# Design review: a nanobody against a bacterial exosortase

The target is a bacterial protein annotated as an exosortase, and the sequence used may be just one domain of it. The site is mostly helical, with a few loop and strand residues, and it mixes aliphatic side chains with charged and polar ones.

Target sequence: MSPERPVQQHDLSEFSTFFKASQAICHQEKHKVFQLRHKVYCEELRFEPCQPSGLEQDAFDTRALHCSLAEAHSGEIAGTVRLIHCEQEQEPAPLPIEQYFAGRFTAPHLMPQCFPRQHVCEISRLAVAAKFRRRLKDATAKDLPALNSISQPFNRFIAIGLYLMATALCLEKGYYHGFVSIEPSLARILQRIGINFTLIGEIIEFNGKRAPYYLDGRQVIANLQPEYRQLMQTLSLQLLTVPEQAIITKQLNDDADVQWASA

Starting nanobody: QVQLVESGGGVVQPGRSLRLSCAASGFDIEEYQMGWYRQAPGKQRELVASILGLLGAINYADSVKGRFTISRDNSKNTMYLQMNSLKPEDTAVYYCAKGELIEGRDYRPYWGQGTQVTVSS

Predicted complex (target, then binder):
């Protein structure tokens, strides 16, 4: 029998009671995102240079959406992931994967350039806070309250949850063609639960192994194992919440909606 | 272009049922967040039920859970609201909404014209 504990041994419906999904939209919310990215990418991994501000940002953040998971009890950010889009069809707005893997693509019919730009996105900058990645045996006294909390058994699903949230947001925005540059070992983990990445280029060595993958977000729903499909749906309701009450000012449907619909 | 046409409203006695329909044109309802809102006189328009597009996740207001069911028929491009065990407090104009996020958190749905539901003895 498989020695590793299957994800199905935990009731994933409980994950969403301990971790809450949201978009980081305002300045204060994004500040927490950029601060976490600095801790992970600059301070821990040394993939990016440390900044005096303590914030890790780049030019792609100007056309990005940010998803976050926070521990429900403390409100502390547990992880984040970025979704870079190309909403305008004017000049090509390149994605990082197009720049990093220029000349290294091996699947010419699945490159980002093969799709309408309004339907393309890149998922990047996944970051999970160290206290939610540490095992009990590696913990310091400062880590022990988080590692002994009732949320601890679910910490290992944070990265999966972030990718499910990013995929859900892609589908909501019509970005059906997703791209990632990730370690092949992570791709294999995600593939086992039904996120079927297609390798589209050479594996390179740059701060660890990185490979370019294509994902059709529309196929993810059908291919996910049932418990992960339910998790994706639950997180999506948190992430994409409609207002409980709509403020109706000056009959918006009479003029504005018609004008916008015709545009 | 985008049009949403509600139907199925009417006057019914408490405890009875109604089924609302929202016929959509100009877009595929399967791809968008869709919802039913209602507005009673003197109150703000409030969410009744919603369904996420390709994701299919469903949310209900607490006041209607167990009594109302949202569904859709993608081949007819039509969304439904089955309303069972109706109460006088369900009296409202019911609106179909196509959800759209604009500039991050700005929610500006496309609305139908509404259909009146009156529950009275």
């Amino acid at each position: 029998m498989s020695p590793e504990r299957p994800v199905q041994q935990h009731d994933l419906s409980e994950f969403s009671t301990f971790f809450k999904a949201s978009q980081a939209i305002c300045h204060q919310e994004k500040h927490k995102v950029f601060q976490l990215r600095h801790k992970v990418y600059c301070e821990e991994l040394r993939f990016e240079p440390c900044q005096p501000s303590g914030l890790e940002q780049d030019a792609f953040d100007t056309r990005a959406l940010h998803c976050s998971l926070a521990e429900a009890h403390s409100g502390e950010i547990a992880g984040t992931v970025r979704l870079i889009h190309c909403e305008q069809e004017q000049e090509p707005a390149p994605l990082p994967i197009e720049q990093y893997f220029a000349g290294r693509f091996t699947a010419p019919h699945l490159m980002p350039q093969c799709f309408p730009r309004q339907h393309v996105c890149e998922i990047s900058r996944l970051a999970v806070a160290a206290k939610f990645r540490r095992r009990l045996k590696d913990a310091t006294a400062k880590d022990l309250p988080a590692l002994n909390s009732i949320s601890q058994p679910f910490n290992r699903f944070i990265a999966i949850g972030l990718y499910l949230m990013a995929t859900a947001l892609c589908l909501e925005k019509g970005y059906y063609h997703g791209f990632v540059s990730i370690e092949p070992s992570l791709a294999r983990i995600l593939q086992r639960i039904g996120i079927n990445f297609t390798l589209i280029g050479e594996i390179i060595e740059f701060n660890g192994k990185r490979a370019p993958y294509y994902l059709d977000g529309r196929q993810v729903i059908a291919n996910l194992q049932p418990e992960y499909r339910q998790l994706m749906q639950t997180l999506s309701l948190q992430l994409l919440t409609v207002p409980e009450q709509a403020i109706i000012t000056k009959q918006l449907n009479d003029d504005a909606d018609v004008q916008w619909a015709s545009a | 272009q985008v049009q949403l046409v509600e139907s199925g409203g009417g006057v019914v006695q408490p405890g009875r049922s109604l089924r609302l329909s929202c016929a959509a044109s100009g877009f595929d309802i399967e791809e968008y967040q869709m919802g039913w809102y209602r507005q009673a006189p003197g109150k703000q328009r409030e969410l009744v039920a919603s369904i996420l597009g390709l994701l299919g996740a469903i949310n209900y207001a607490d006041s209607v859970k167990g009594r109302f069911t949202i569904s859709r028929d993608n081949s007819k491009n039509t969304m439904y609201l089955q309303m069972n065990s109706l109460k006088p407090e369900d009296t409202a104009v019911y609106y179909c909404a196509k959800g759209e996020l604009i500039e991050g958190r700005d929610y500006r749905p496309y609305w139908g014209q509404g259909t009146q539901v009156t529950v009275s003895s």

All structures and binding outcomes here come from computation, not measurement. Residues are numbered sequentially along each chain, not by an antibody scheme. Each round makes swaps in the reference, the best binder so far, and is judged against it.

1. Q33->R/P109->F. In the starting design, Q33 of CDR1 hydrogen-bonds to the backbone of target L240, while P109 of CDR3 has no lasting contact. These swaps greatly strengthen the predicted association, and the variant becomes the reference. In a shifted pose, R33 keeps the L240 bond and adds a salt bridge to target E244. F109 rests on target I248 and makes a backbone hydrogen bond with Q251. Charge pairing and hydrophobic burial may both help, but their shares cannot be separated.

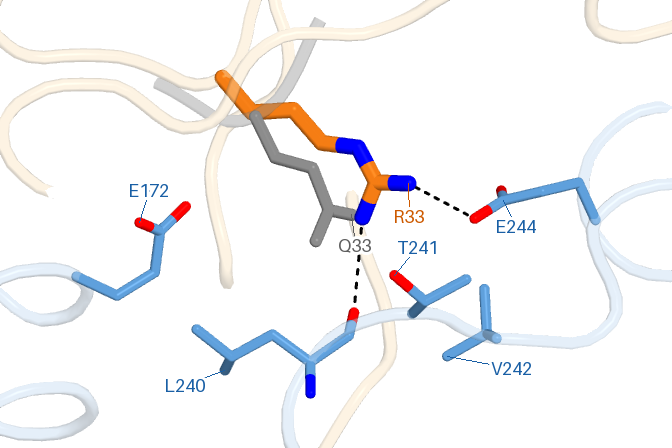
Q33->R near target L240 and E244, with the old side chain gray, the new one orange and target residues blue. In every panel, a dashed line is a polar contact in that particular model; the description keeps to bonds found in a majority of the models.

2. G56->S/Y107->T. G56 of CDR2 grazes target Q233. Y107 of CDR3 lies against target E172, hydrogen-bonds to it, and has a backbone bond with Q251. With these swaps the binder is expected to bind worse, so the reference stands. S56 adds no contact, and T107 keeps only the backbone bond, probably being too short to reach E172.

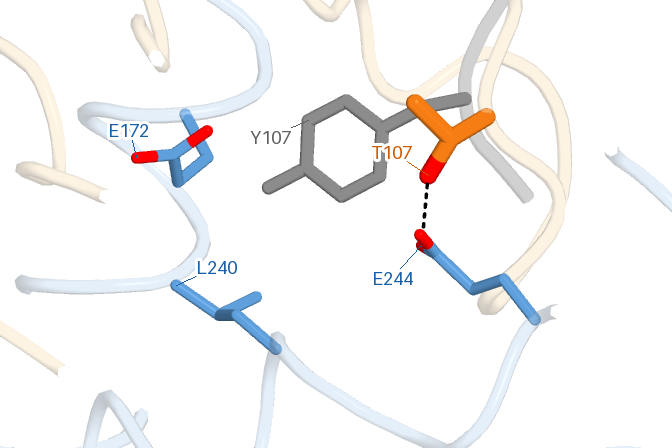
Y107->T near target E172, L240 and E244.

3. I102->D/Y107->H. In CDR3, I102 brushes target K173, while Y107 engages E172 and Q251. Predicted binding falls, and the pair is dropped. D102 finds no stable partner despite the nearby lysine, and H107 sits against target V242 and I247 instead of E172. Either the smaller ring or the unpaired charge could be the cost.

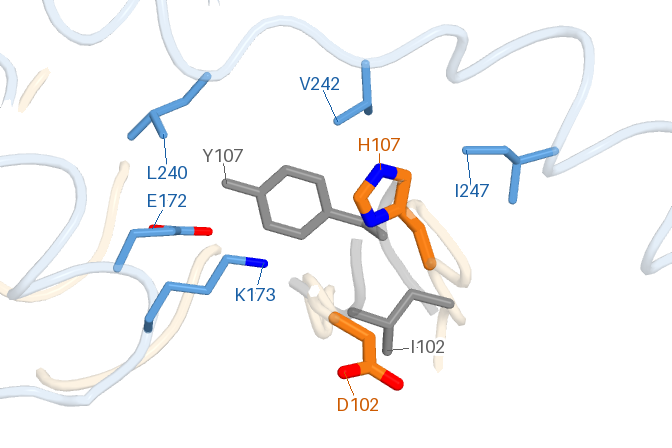
I102->D/Y107->H near target E172, K173, V242 and I247.

4. N59->W/Y107->S. N59 of CDR2 lightly touches target L237 and T241, and Y107 covers E172. Relative to the reference, the modelled association is much weaker, and neither swap is kept. The variant cannot be placed reliably on the target, so no contacts are available to explain the result.

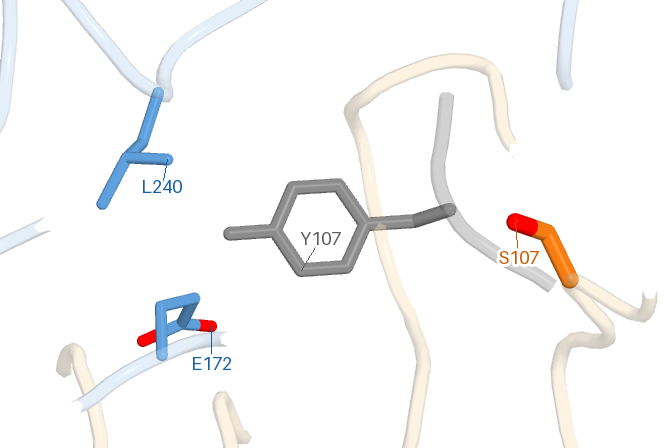
Y107->S near target E172 and L240, with the variant laid onto the reference pose.

5. L55->H/L101->I. L55 of CDR2 nestles against target A168 and M232, with a backbone bond to Q233. L101 of CDR3 lies along target E172 and K173. The variant is expected to bind far worse and is set aside. I101 keeps both partners, while H55 meets target A168, L171, I221 and L240. A polar ring in such nonpolar surroundings is a likely liability, though this round does not isolate it.

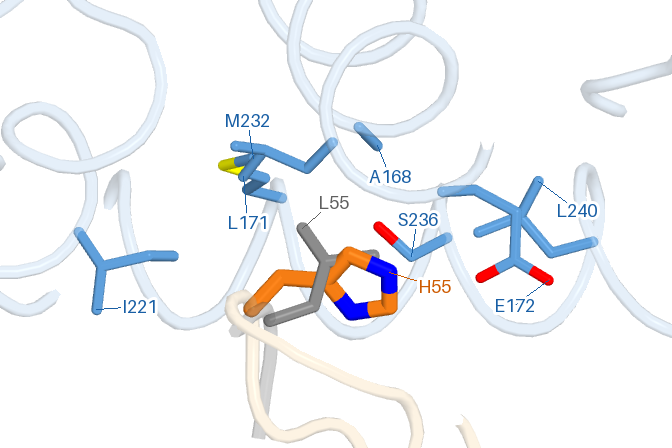
L55->H among target A168, L171, I221, M232 and L240.

6. R105->T/Y107->N. R105 of CDR3 leans on target I25 and V242, and Y107 contacts E172 and Q251. Computed binding falls, leaving the reference in place. T105 has no steady partner, N107 touches only target I247, and binder L101 leaves target E172 and K173. The shorter side chains may let the loop settle less favorably.

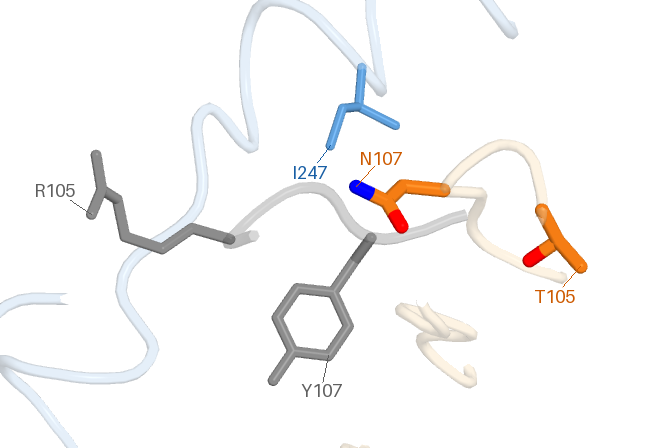
R105->T/Y107->N near target I247, with the old binder laid onto the new pose.

7. I102->W/R108->T. I102 only skims target K173, whereas R108 of CDR3 forms a salt bridge with target D255. The swaps weaken the predicted association and are discarded. W102 makes a backbone bond with K173, but T108 merely grazes target Q251. Losing the charge pair plausibly outweighs the new bond.

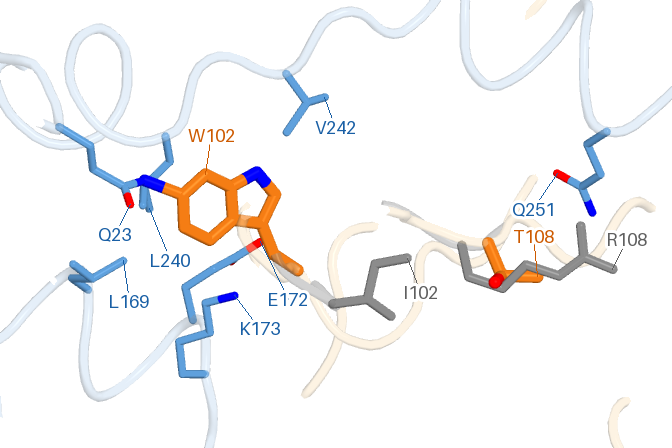
I102->W/R108->T near target K173 and Q251.

8. L101->I/I102->V. L101 rests on target E172 and K173, and I102 just reaches K173. The binder is expected to bind worse, so the reference holds. I101 retains only a slight touch on E172, V102 disengages, and binder Y107 no longer lies against E172. Even conservative changes in shape may unseat this stretch of CDR3.

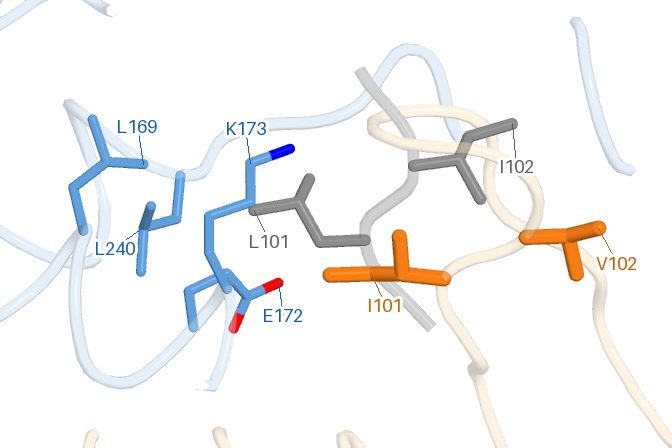
L101->I/I102->V near target L169, E172 and K173.

9. L54->W. L54 of CDR2 contacts only target Y176. Predicted binding rises, and this design becomes the reference. W54 spreads across target L171, Y176 and R218 and hydrogen-bonds to Y176. The indole's broader surface and its NH donor probably account for the gain.

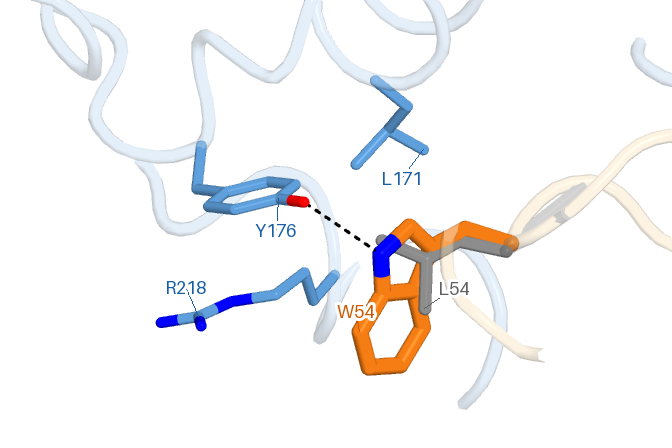
L54->W near target L171, Y176 and R218.

10. L101->Y/F109->Y. L101 contacts target E172 and K173, while F109 sits on I248 with a backbone bond to Q251. The modelled association is essentially unaltered, and the reference stays. Y101 keeps the same partners, and Y109 adds target I247 and a hydrogen bond to E244. Binder I102, G104 and Y107 each lose a hydrogen bond, which may offset those gains.

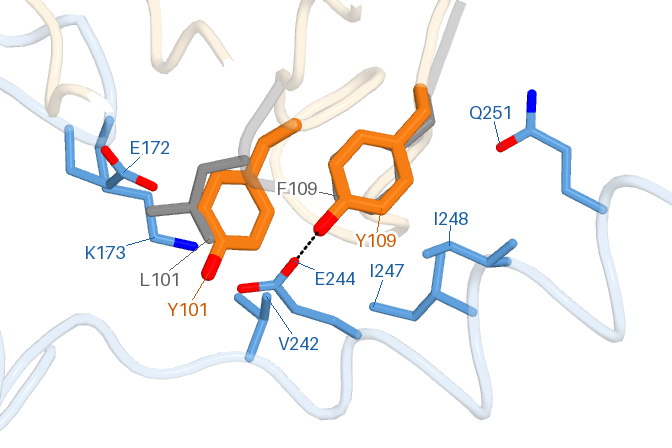
L101->Y/F109->Y near target E172, K173, E244, I247 and I248.

11. E31->L/F109->M. E31 of CDR1 brushes target Y176, and F109 engages I248 and Q251. This variant is expected to bind worse and is not carried forward. The pose shifts: L31 takes up target Y176 and R218, binder W54 stops packing against them, and M109 has no lasting contact. Competition with W54, loss of the ring at 109, or both could be responsible.

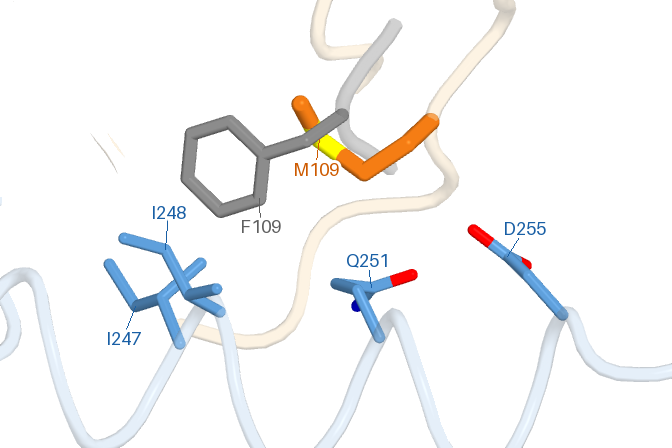
F109->M near target I247, I248, Q251 and D255.

12. A57->T/G104->N. A57 of CDR2 fits against target Q233 and L237, and G104 of CDR3 has a backbone bond with target Q23. Computed binding falls, and the reference is retained. T57 adds a hydrogen bond to target S236, but binder L52 loses target L237. N104 trades the Q23 bond for contact with target I25. Extra bulk at either small residue may disturb the fit.

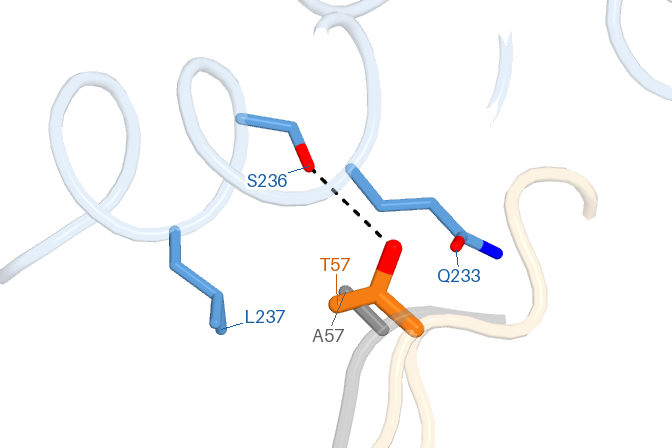
A57->T near target Q233, S236 and L237.

13. L55->Y. L55 sits against target A168 and M232, with its backbone bond to Q233. The swap sharply weakens the predicted association and is rejected. Y55 keeps those contacts and adds target L171, I221, S236 and a hydrogen bond to E172, so the contacts alone do not explain the loss. Together with round 5, this suggests that the pocket takes rigid, polar rings poorly.

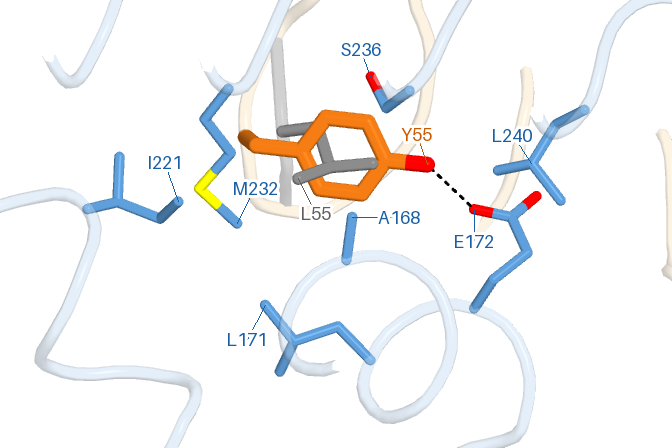
L55->Y among target A168, L171, E172, I221, M232 and S236.

14. L101->Y. The leucine lying along target E172 and K173 is now swapped alone. The binder is expected to bind about the same, and the reference is unchanged. Y101 keeps both partners, and contacts gained and lost elsewhere appear to balance. By comparison, F109->Y in round 10 also looks roughly neutral.

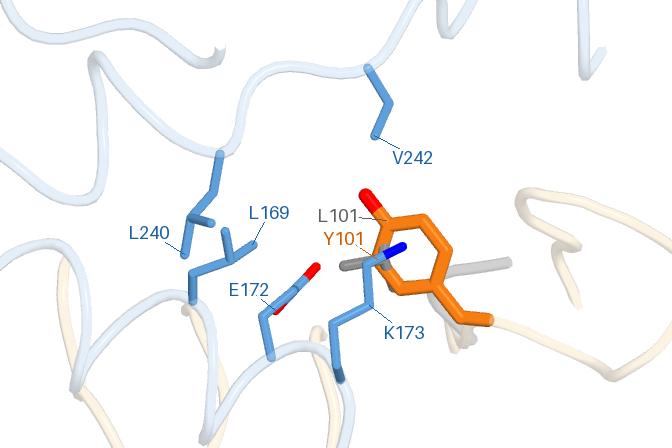
L101->Y near target L169, E172 and K173.

15. W54->L/Y107->W. W54 spans target L171, Y176 and R218, while Y107 contacts E172 and Q251. Predicted binding rises, making this the reference. L54 again touches only Y176. W107 still lies against E172 and bonds with Q251, but exchanges the E172 hydrogen bond for one to the backbone of target L240. Only W107 separates this design from that of round 1, so it earns the credit, probably by bridging E172 and L240.

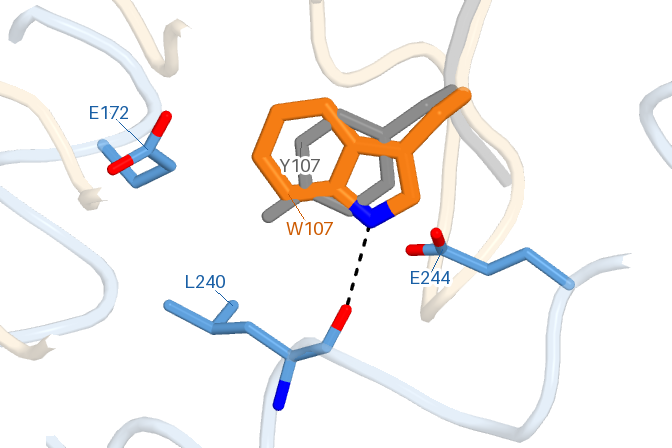
Y107->W near target E172, L240 and E244.

The best design overall comes from round 15 and carries Q33->R/Y107->W/P109->F. Its interface is confidently modelled, and it is predicted to bind far better than the start.

Final nanobody: QVQLVESGGGVVQPGRSLRLSCAASGFDIEEYRMGWYRQAPGKQRELVASILGLLGAINYADSVKGRFTISRDNSKNTMYLQMNSLKPEDTAVYYCAKGELIEGRDWRFYWGQGTQVTVSS

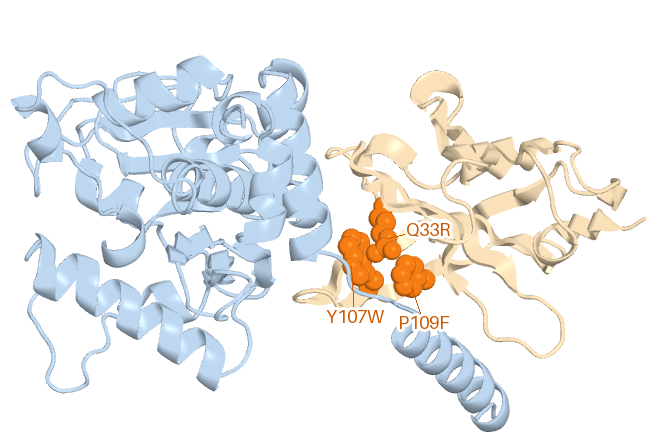
The final complex, with the target pale blue, the binder pale orange and side chains that differ from the start as orange spheres.

The predictions favor a large aromatic at binder position 107, against target E172, with tryptophan the best tried. They favor R33, paired with target E244, together with phenylalanine or tyrosine at 109 over target I248. Leucine suits the nonpolar pocket around 55, and leucine or tyrosine serves at 101. Tryptophan at 54 helps alongside Y107 but is untested with W107.

The clearest things to avoid are a polar ring at 55 and a smaller residue at 107, although the latter is only seen in paired swaps. Paired swaps also argue, more tentatively, for keeping A57 and G104 small, retaining R105 and R108, and avoiding isoleucine at 101.